# Side-chain replacements in a minibinder against a bacterial Tox-ART-HYD1 domain-containing protein

Target sequence: MGGDTGKQSLYHYTNEKGANGIFDSNQLNPSLKANNPKDVRYGDGQYLSDIAPETKTPAQLAKQFINVPNKYKYTHYVEIDVSGLEVIKGRDGVFVIPNETALDLIGRIVRSGKVGGK

Starting binder, 74 residues: SAELAAEVRRLIEQVKDHPDKADKVPLAIRSMRESMGDPNAPKLDPFNVDGLPADALEELRDFLRELIAEIRAQ

Predicted complex (target, then binder):
Amino acid sequence: MGGDTGKQSLYHYTNEKGANGIFDSNQLNPSLKANNPKDVRYGDGQYLSDIAPETKTPAQLAKQFINVPNKYKYTHYVEIDVSGLEVIKGRDGVFVIPNETALDLIGRIVRSGKVGGK
Amino acid sequence: SAELAAEVRRLIEQVKDHPDKADKVPLAIRSMRESMGDPNAPKLDPFNVDGLPADALEELRDFLRELIAEIRAQ
């Protein structure tokens, strides 16, 4: 996704607690380098993926995102309409909305659920 | 089970002989412990698997077998 294509949704992957927090607040908190320097490689912001939740297991997503399997970290997804937002590609499967504050998701949540397992 | 933990420990020792693959093992263990809310994760030996549940040990075993297969293919 190097530019506008007419389809403007990406996926946020998280655990159950993170998904519940998103629905309780209608906000997505940024990943901040100060809090997580090893995982925040492309600047502070909301980290998203174009990888669909139907195509990978939680362990495969972790392998993609943090280079180790972990079936506990990426168990839930929220599909977010990112129309009108600045989205930067970090690498294959990893995109960032540069931001130091929470992203308002009112009107942006397309769908959500559990990541499928093997 | 005790058998699964022992197998994981044996596989870890095999991977340790190959430093370019071995560094991924502590990252996986730490990541799993942090995801489970383990309050001692930063203080443990990074290769230590004590107390991990069976499903985490199975995931580690499978990961270690993949690393070993990669080592043998080189």

The site comprised the target's Val68–Tyr72 loop and Lys63 in a neighbouring helix, engaged by binder helices 2 and 3. All complexes were modelled, and the binding outcomes were predicted from them rather than measured. Each variant was compared with its parent, the best design up to that point. Replaced residues always belong to the binder.

## 1. Positions 53 and 66

This variant had aspartate in place of Pro53, a loop residue grazing target Tyr72, and lysine in place of Glu66, which formed a salt bridge from helix 3 to target Lys63. It was predicted to bind worse than the parent, which was retained. No reliable pose emerged, but the charge reversal may have turned attraction into repulsion.

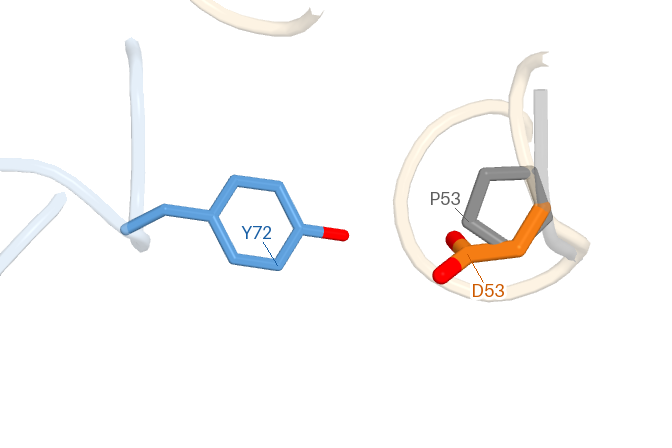
Aspartate in place of Pro53 near target Tyr72, with the old side chain gray, the new one orange and the target blue. In every panel, a dashed line is a polar contact in that particular model; a bond that most other predictions lack is treated as absent in the text.

## 2. Positions 63 and 66

Lysine was put in place of Phe63, which packed against target Pro69, and serine in place of the salt-bridging Glu66. The result was a poorer predicted binder, with an uncertain pose. Losing either the aromatic contact or the ion pair could have been responsible.

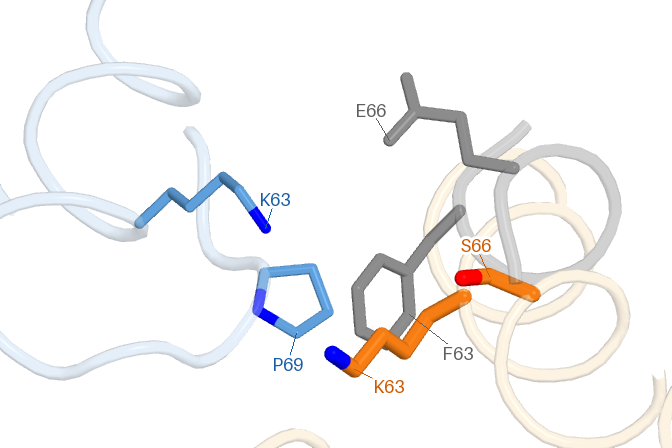
Lysine in place of Phe63 and serine in place of Glu66, with target Lys63 and Pro69.

## 3. Positions 26 and 35

Helix 2 received arginine in place of Pro26, which had no steady target contact, and alanine in place of Ser35, which hydrogen-bonded to target Asn70 and packed on Tyr72. The variant scored level with the parent and was not adopted. Arg26 stayed clear of the target, while Ala35 packed on target Tyr72 and Lys73. New binder contacts with target Val68 perhaps offset the lost bonds to Asn70.

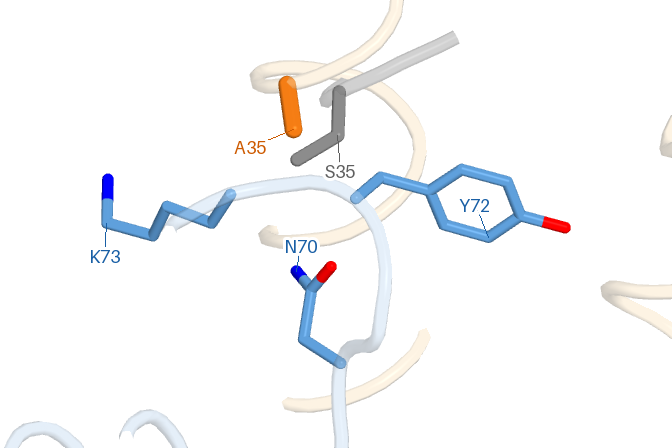
Alanine in place of Ser35, with target Asn70, Tyr72 and Lys73.

## 4. Positions 27 and 32

Methionine went in place of Leu27, which brushed target Val68, and isoleucine in place of Met32, which lay against target Tyr72. Predicted binding was about the same, so the parent stood. Both replacements preserved hydrophobic character, but the pose was too uncertain to interpret.

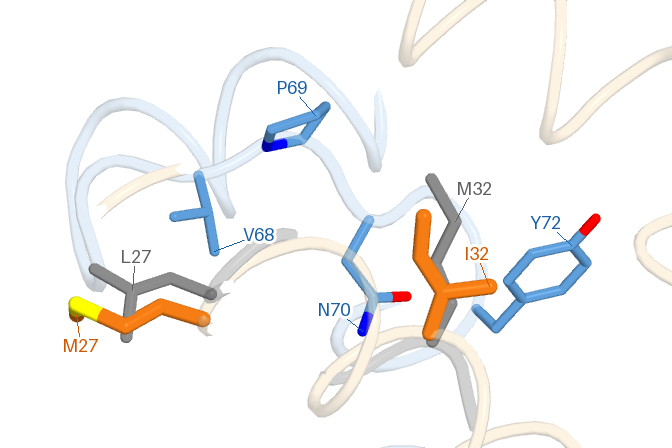
Methionine in place of Leu27 and isoleucine in place of Met32, with target Val68, Pro69, Asn70 and Tyr72.

## 5. Positions 28 and 59

The variant carried tyrosine in place of Ala28, which packed on target Val68, and aspartate in place of Glu59, which lay along target Pro69–Lys71 and hydrogen-bonded to the Asn70 and Lys71 backbone. It was predicted to bind far better and became the parent.

Tyr28 covered target Val68, Pro69 and Asn70 and hydrogen-bonded to the Pro69 backbone. Asp59 formed a salt bridge with target Lys71, although binder Asp55 and Ala56 lost some contact with target Tyr72. The shorter acid may have left room for the ring, but neither replacement was tested alone.

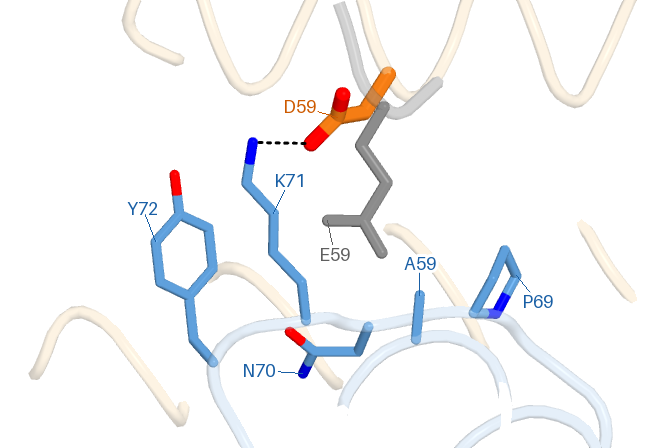
Aspartate in place of Glu59, with target Pro69, Asn70, Lys71 and Tyr72.

## 6. Positions 27 and 36

Valine was placed at Leu27, at the edge of target Val68, and glutamine in place of Met36, which packed on target Tyr72. This variant scored far below the parent. The pose shifted, Gln36 made no steady contact, and binder Tyr28 left target Val68 and Pro69 for Tyr72. Reduced hydrophobic packing plausibly let the helix slip.

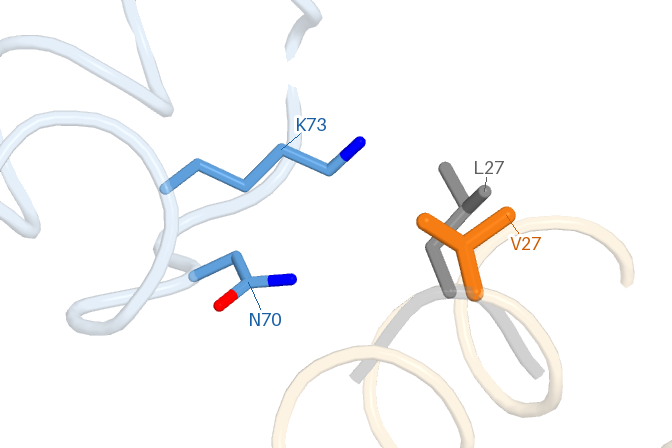
Valine in place of Leu27, with target Asn70 and Lys73.

## 7. Positions 27 and 55

The replacements were glutamate in place of Leu27, beside target Val68, and asparagine in place of Asp55, which hydrogen-bonded to target Tyr72. Predicted binding was much worse. In a shifted pose, Glu27 paired with target Lys73 but approached the like-charged Asp39, and Asn55 lost steady contact. The new salt bridge apparently did not make up for these costs.

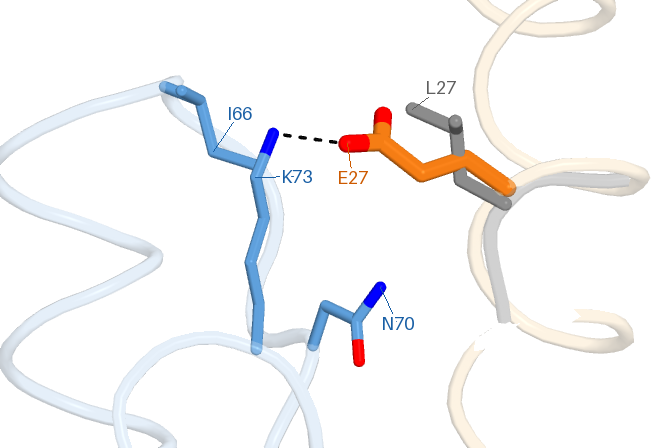
Glutamate in place of Leu27, with target Ile66, Asn70 and Lys73.

## 8. Positions 31 and 35

Two hydrogen-bonding partners of target Asn70 were changed, with asparagine in place of Ser31 and histidine in place of Ser35. The variant was a far poorer predicted binder. Both new residues packed on target Tyr72 without bonding to Asn70, and the shifted pose took binder Tyr28 off target Pro69. Larger side chains probably did not fit so close to the loop.

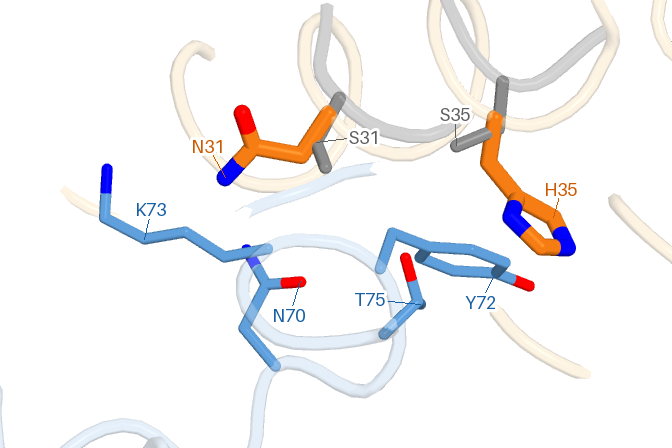
Asparagine in place of Ser31 and histidine in place of Ser35, with target Asn70, Tyr72 and Lys73.

## 9. Positions 28 and 63

Alanine returned in place of Tyr28, which spanned target Val68–Asn70, and tyrosine went in place of Phe63, which rested on target Pro69. The pair scored well below the parent and gave no dependable pose. Removing the ring and its hydrogen bond was a likely cause, though the added hydroxyl at position 63 may have contributed.

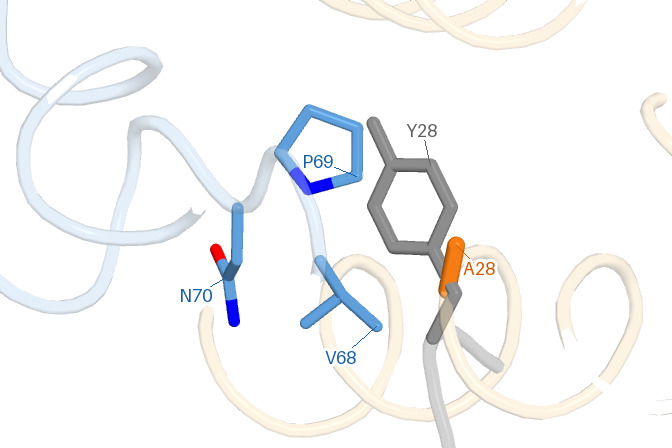
Alanine in place of Tyr28, with target Val68, Pro69 and Asn70.

## 10. Positions 28 and 35

This variant had tryptophan in place of Tyr28, the partner of the target Pro69 backbone, and methionine in place of Ser35, a partner of target Asn70. It was predicted to bind far worse, and its placement was unresolved. Both replacements exchanged a hydroxyl for bulk, possibly crowding the loop.

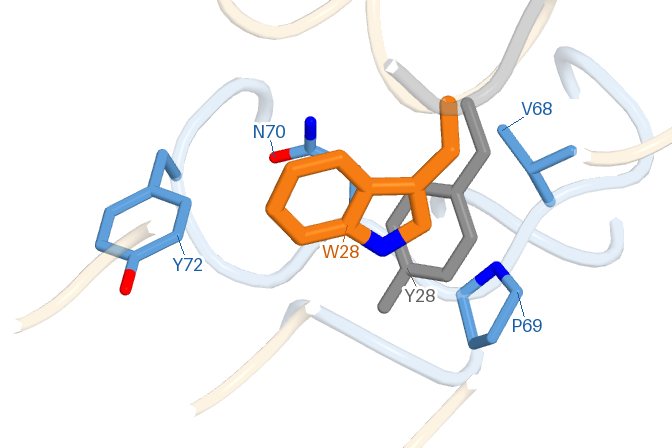
Tryptophan in place of Tyr28, with target Val68, Pro69, Asn70 and Tyr72.

## 11. Positions 24 and 55

Tyrosine was introduced in place of Lys24, which skimmed target Asn67 and Val68 from helix 2, and methionine in place of Asp55, which bonded to target Tyr72. A much poorer predicted binder resulted, without a trustworthy pose. Methionine could not offer the carboxylate's hydrogen bond, which may explain part of the decline.

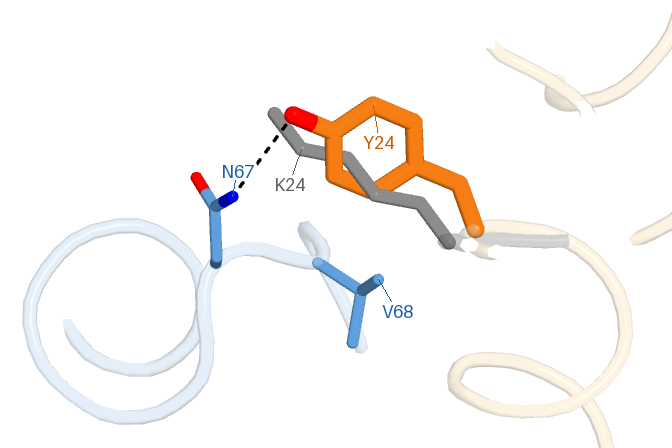
Tyrosine in place of Lys24, with target Asn67 and Val68.

## 12. Positions 27 and 35

Methionine in place of Leu27, near target Val68, was combined with alanine in place of Ser35, which bonded to target Asn70. The variant scored far below the parent, with no settled pose. Each replacement had appeared in a neutral variant of the starting design, so tolerance seemed to depend on the surrounding sequence.

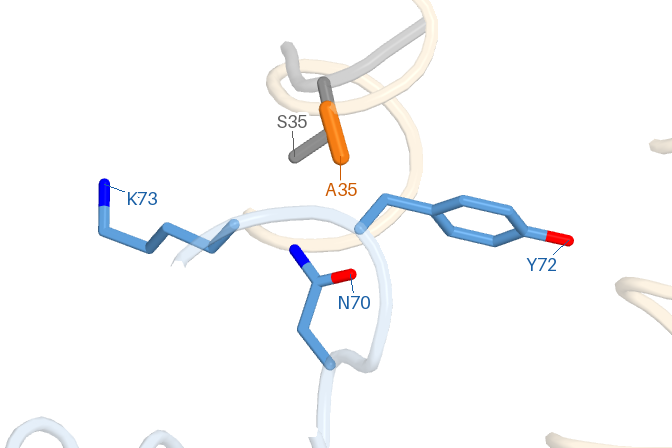
Alanine in place of Ser35, with target Asn70, Tyr72 and Lys73.

## 13. Positions 27 and 32

Glycine went in place of Leu27 and lysine in place of Met32, residues that lightly touched target Val68 and Asn70, respectively. Binding was predicted to be far worse, and no pose was reliable. Glycine may have loosened helix 2, while lysine brought positive charge toward a loop already bearing lysines.

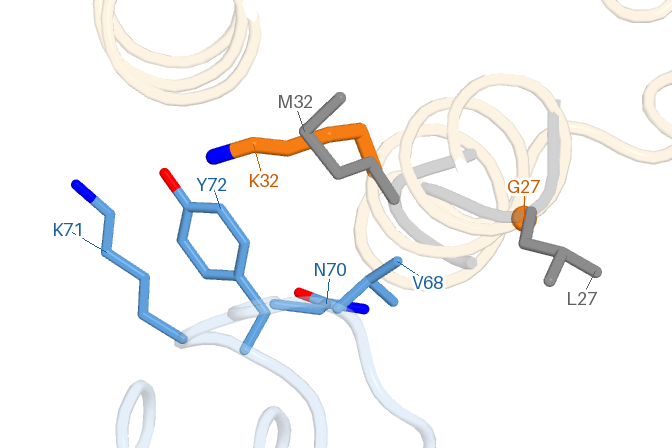
Glycine in place of Leu27 and lysine in place of Met32, with target Val68, Asn70, Lys71 and Tyr72.

## 14. Positions 24 and 26

The variant carried arginine in place of Lys24, which grazed target Asn67 and Val68, and lysine in place of the non-contacting Pro26. It was a better predicted binder and became the parent.

Arg24 packed on target Asn67 and hydrogen-bonded to both its side chain and backbone, as suits a guanidinium group with several donors. Binder Leu27 and Met32 settled onto target Val68 and Asn70, respectively. Lys26 made no steady contact, but removing proline might have steadied the helix, so the credit could not be divided.

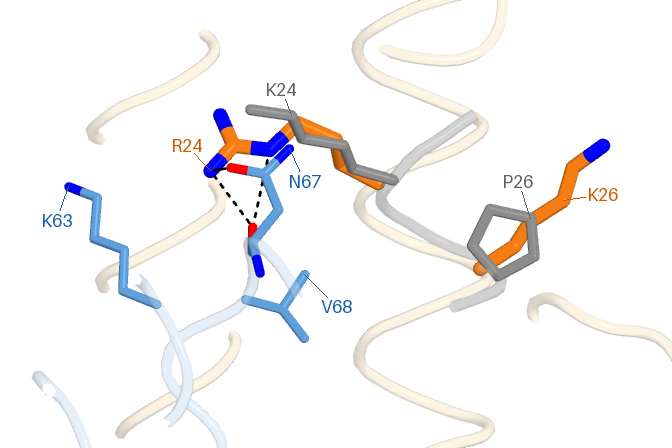
Arginine in place of Lys24 and lysine in place of Pro26, with target Lys63, Asn67 and Val68.

## 15. Positions 3 and 42

Alanine was put in place of Glu3 in helix 1, and glycine in place of Pro42 in a loop; neither original residue steadily touched the target. The variant scored far below the parent. The new residues also stayed clear, although binder Ser31 and Met32 lost packing on target Asn70. Direct contacts did not explain so large a change.

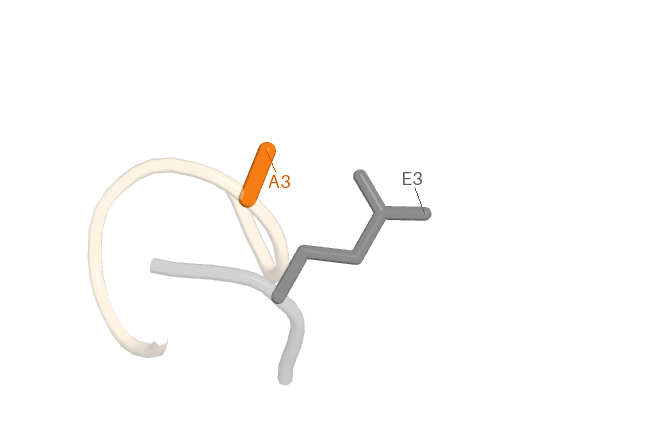
Alanine in place of Glu3, with no target residue near enough to draw.

## 16. Positions 3 and 27

Alanine in place of the distant Glu3 was paired with proline in place of Leu27, which now packed on target Val68. This combination was predicted to bind much worse. Pro27 only brushed target Asn70, binder Ser31 lost its backbone bond to that residue, and binder Arg24 approached the like-charged target Lys63. Proline may have distorted helix 2, though Ala3 was also present in the preceding loss.

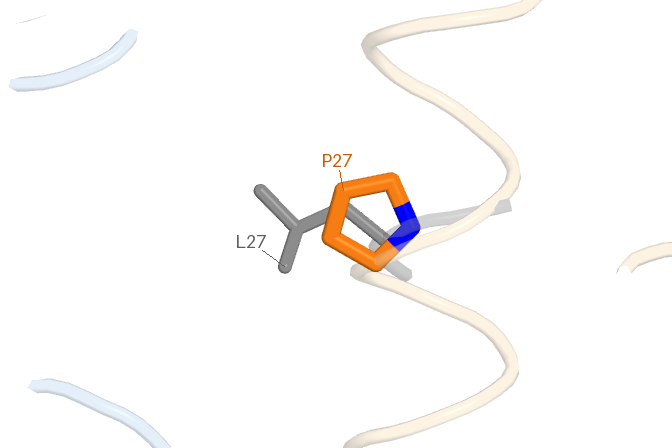
Proline in place of Leu27, with no target residue within drawing range.

## 17. Positions 27 and 64

Proline again went in place of Leu27, against target Val68, with isoleucine in place of Leu64, a helix 3 residue without steady target contact. The variant was a far poorer predicted binder. Pro27 scarcely reached target Val68, and binder Arg24 lost its bond to the target Asn67 backbone. Two losses sharing this proline suggested that it disturbed the helix.

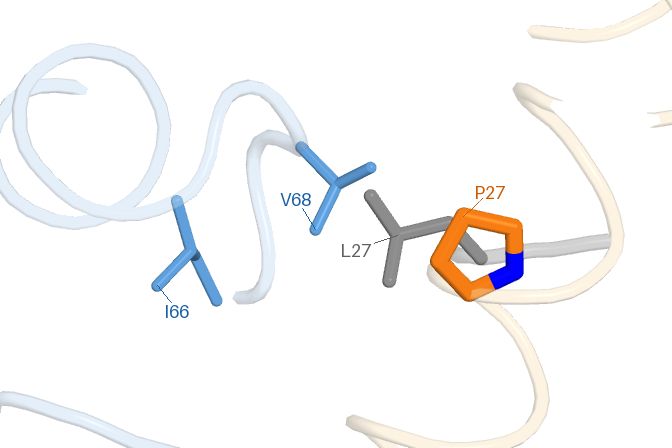
Proline in place of Leu27, with target Ile66 and Val68.

## 18. Positions 28 and 31

Histidine was introduced in place of Tyr28, which bonded to the target Pro69 backbone, and alanine in place of Ser31, which bonded twice to target Asn70. The variant scored far below the parent. His28 still covered target Val68–Asn70 but bonded to Asn70 instead of Pro69. Both serine positions, 31 and 35, lost their bonds to Asn70, so ring packing apparently could not substitute for the original polar network.

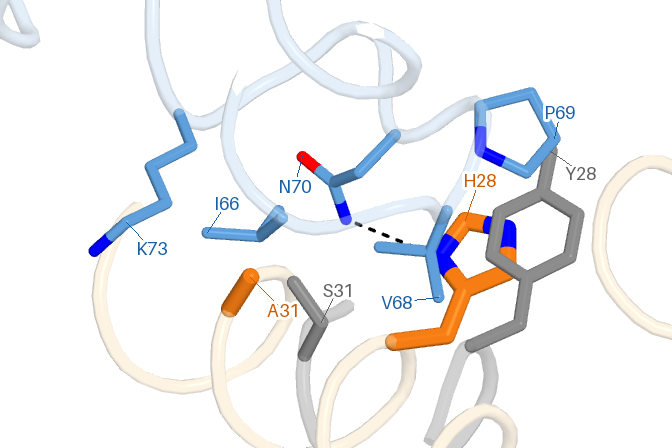
Histidine in place of Tyr28 and alanine in place of Ser31, with target Val68, Pro69 and Asn70.

## The best design and what the target favored

Variant 14 was the best overall, carrying Arg24, Lys26, Tyr28 and Asp59. It had a confidently modelled interface and was predicted to bind far better than the starting design.

Final sequence: SAELAAEVRRLIEQVKDHPDKADRVKLYIRSMRESMGDPNAPKLDPFNVDGLPADALEDLRDFLRELIAEIRAQ

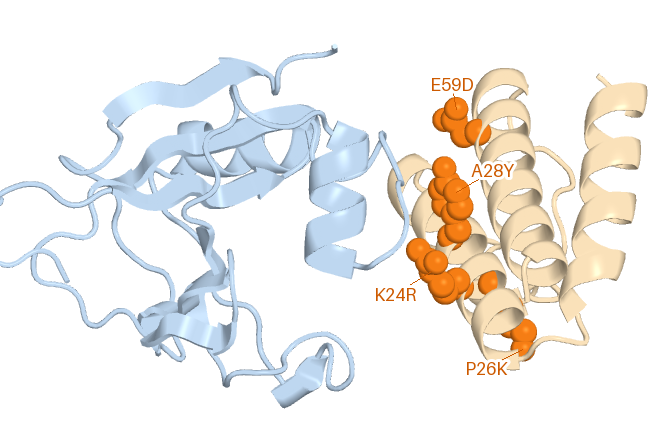
The final complex, with the target pale blue, the binder pale orange and the side chains changed from the start as orange spheres.

On binder helix 2, the predictions favored arginine at 24 to bond with target Asn67, leucine at 27 against Val68, and tyrosine at 28 to cover Val68–Asn70 and bond to the Pro69 backbone. Small serines at 31 and 35 held target Asn70, and methionines at 32 and 36 packed on Tyr72. On helix 3, aspartates at 55 and 59 paired with target Lys71, Asp55 and Ala56 bonded to Tyr72, and Phe63 rested on Pro69.

The predictions disfavored proline, glycine or an acid at binder position 27, bulk at 31 and 35, other side chains at 28, and loss of the acid at 55. Because replacements always came in pairs, these preferences remain inferences, and even changes away from the interface could not be assumed harmless.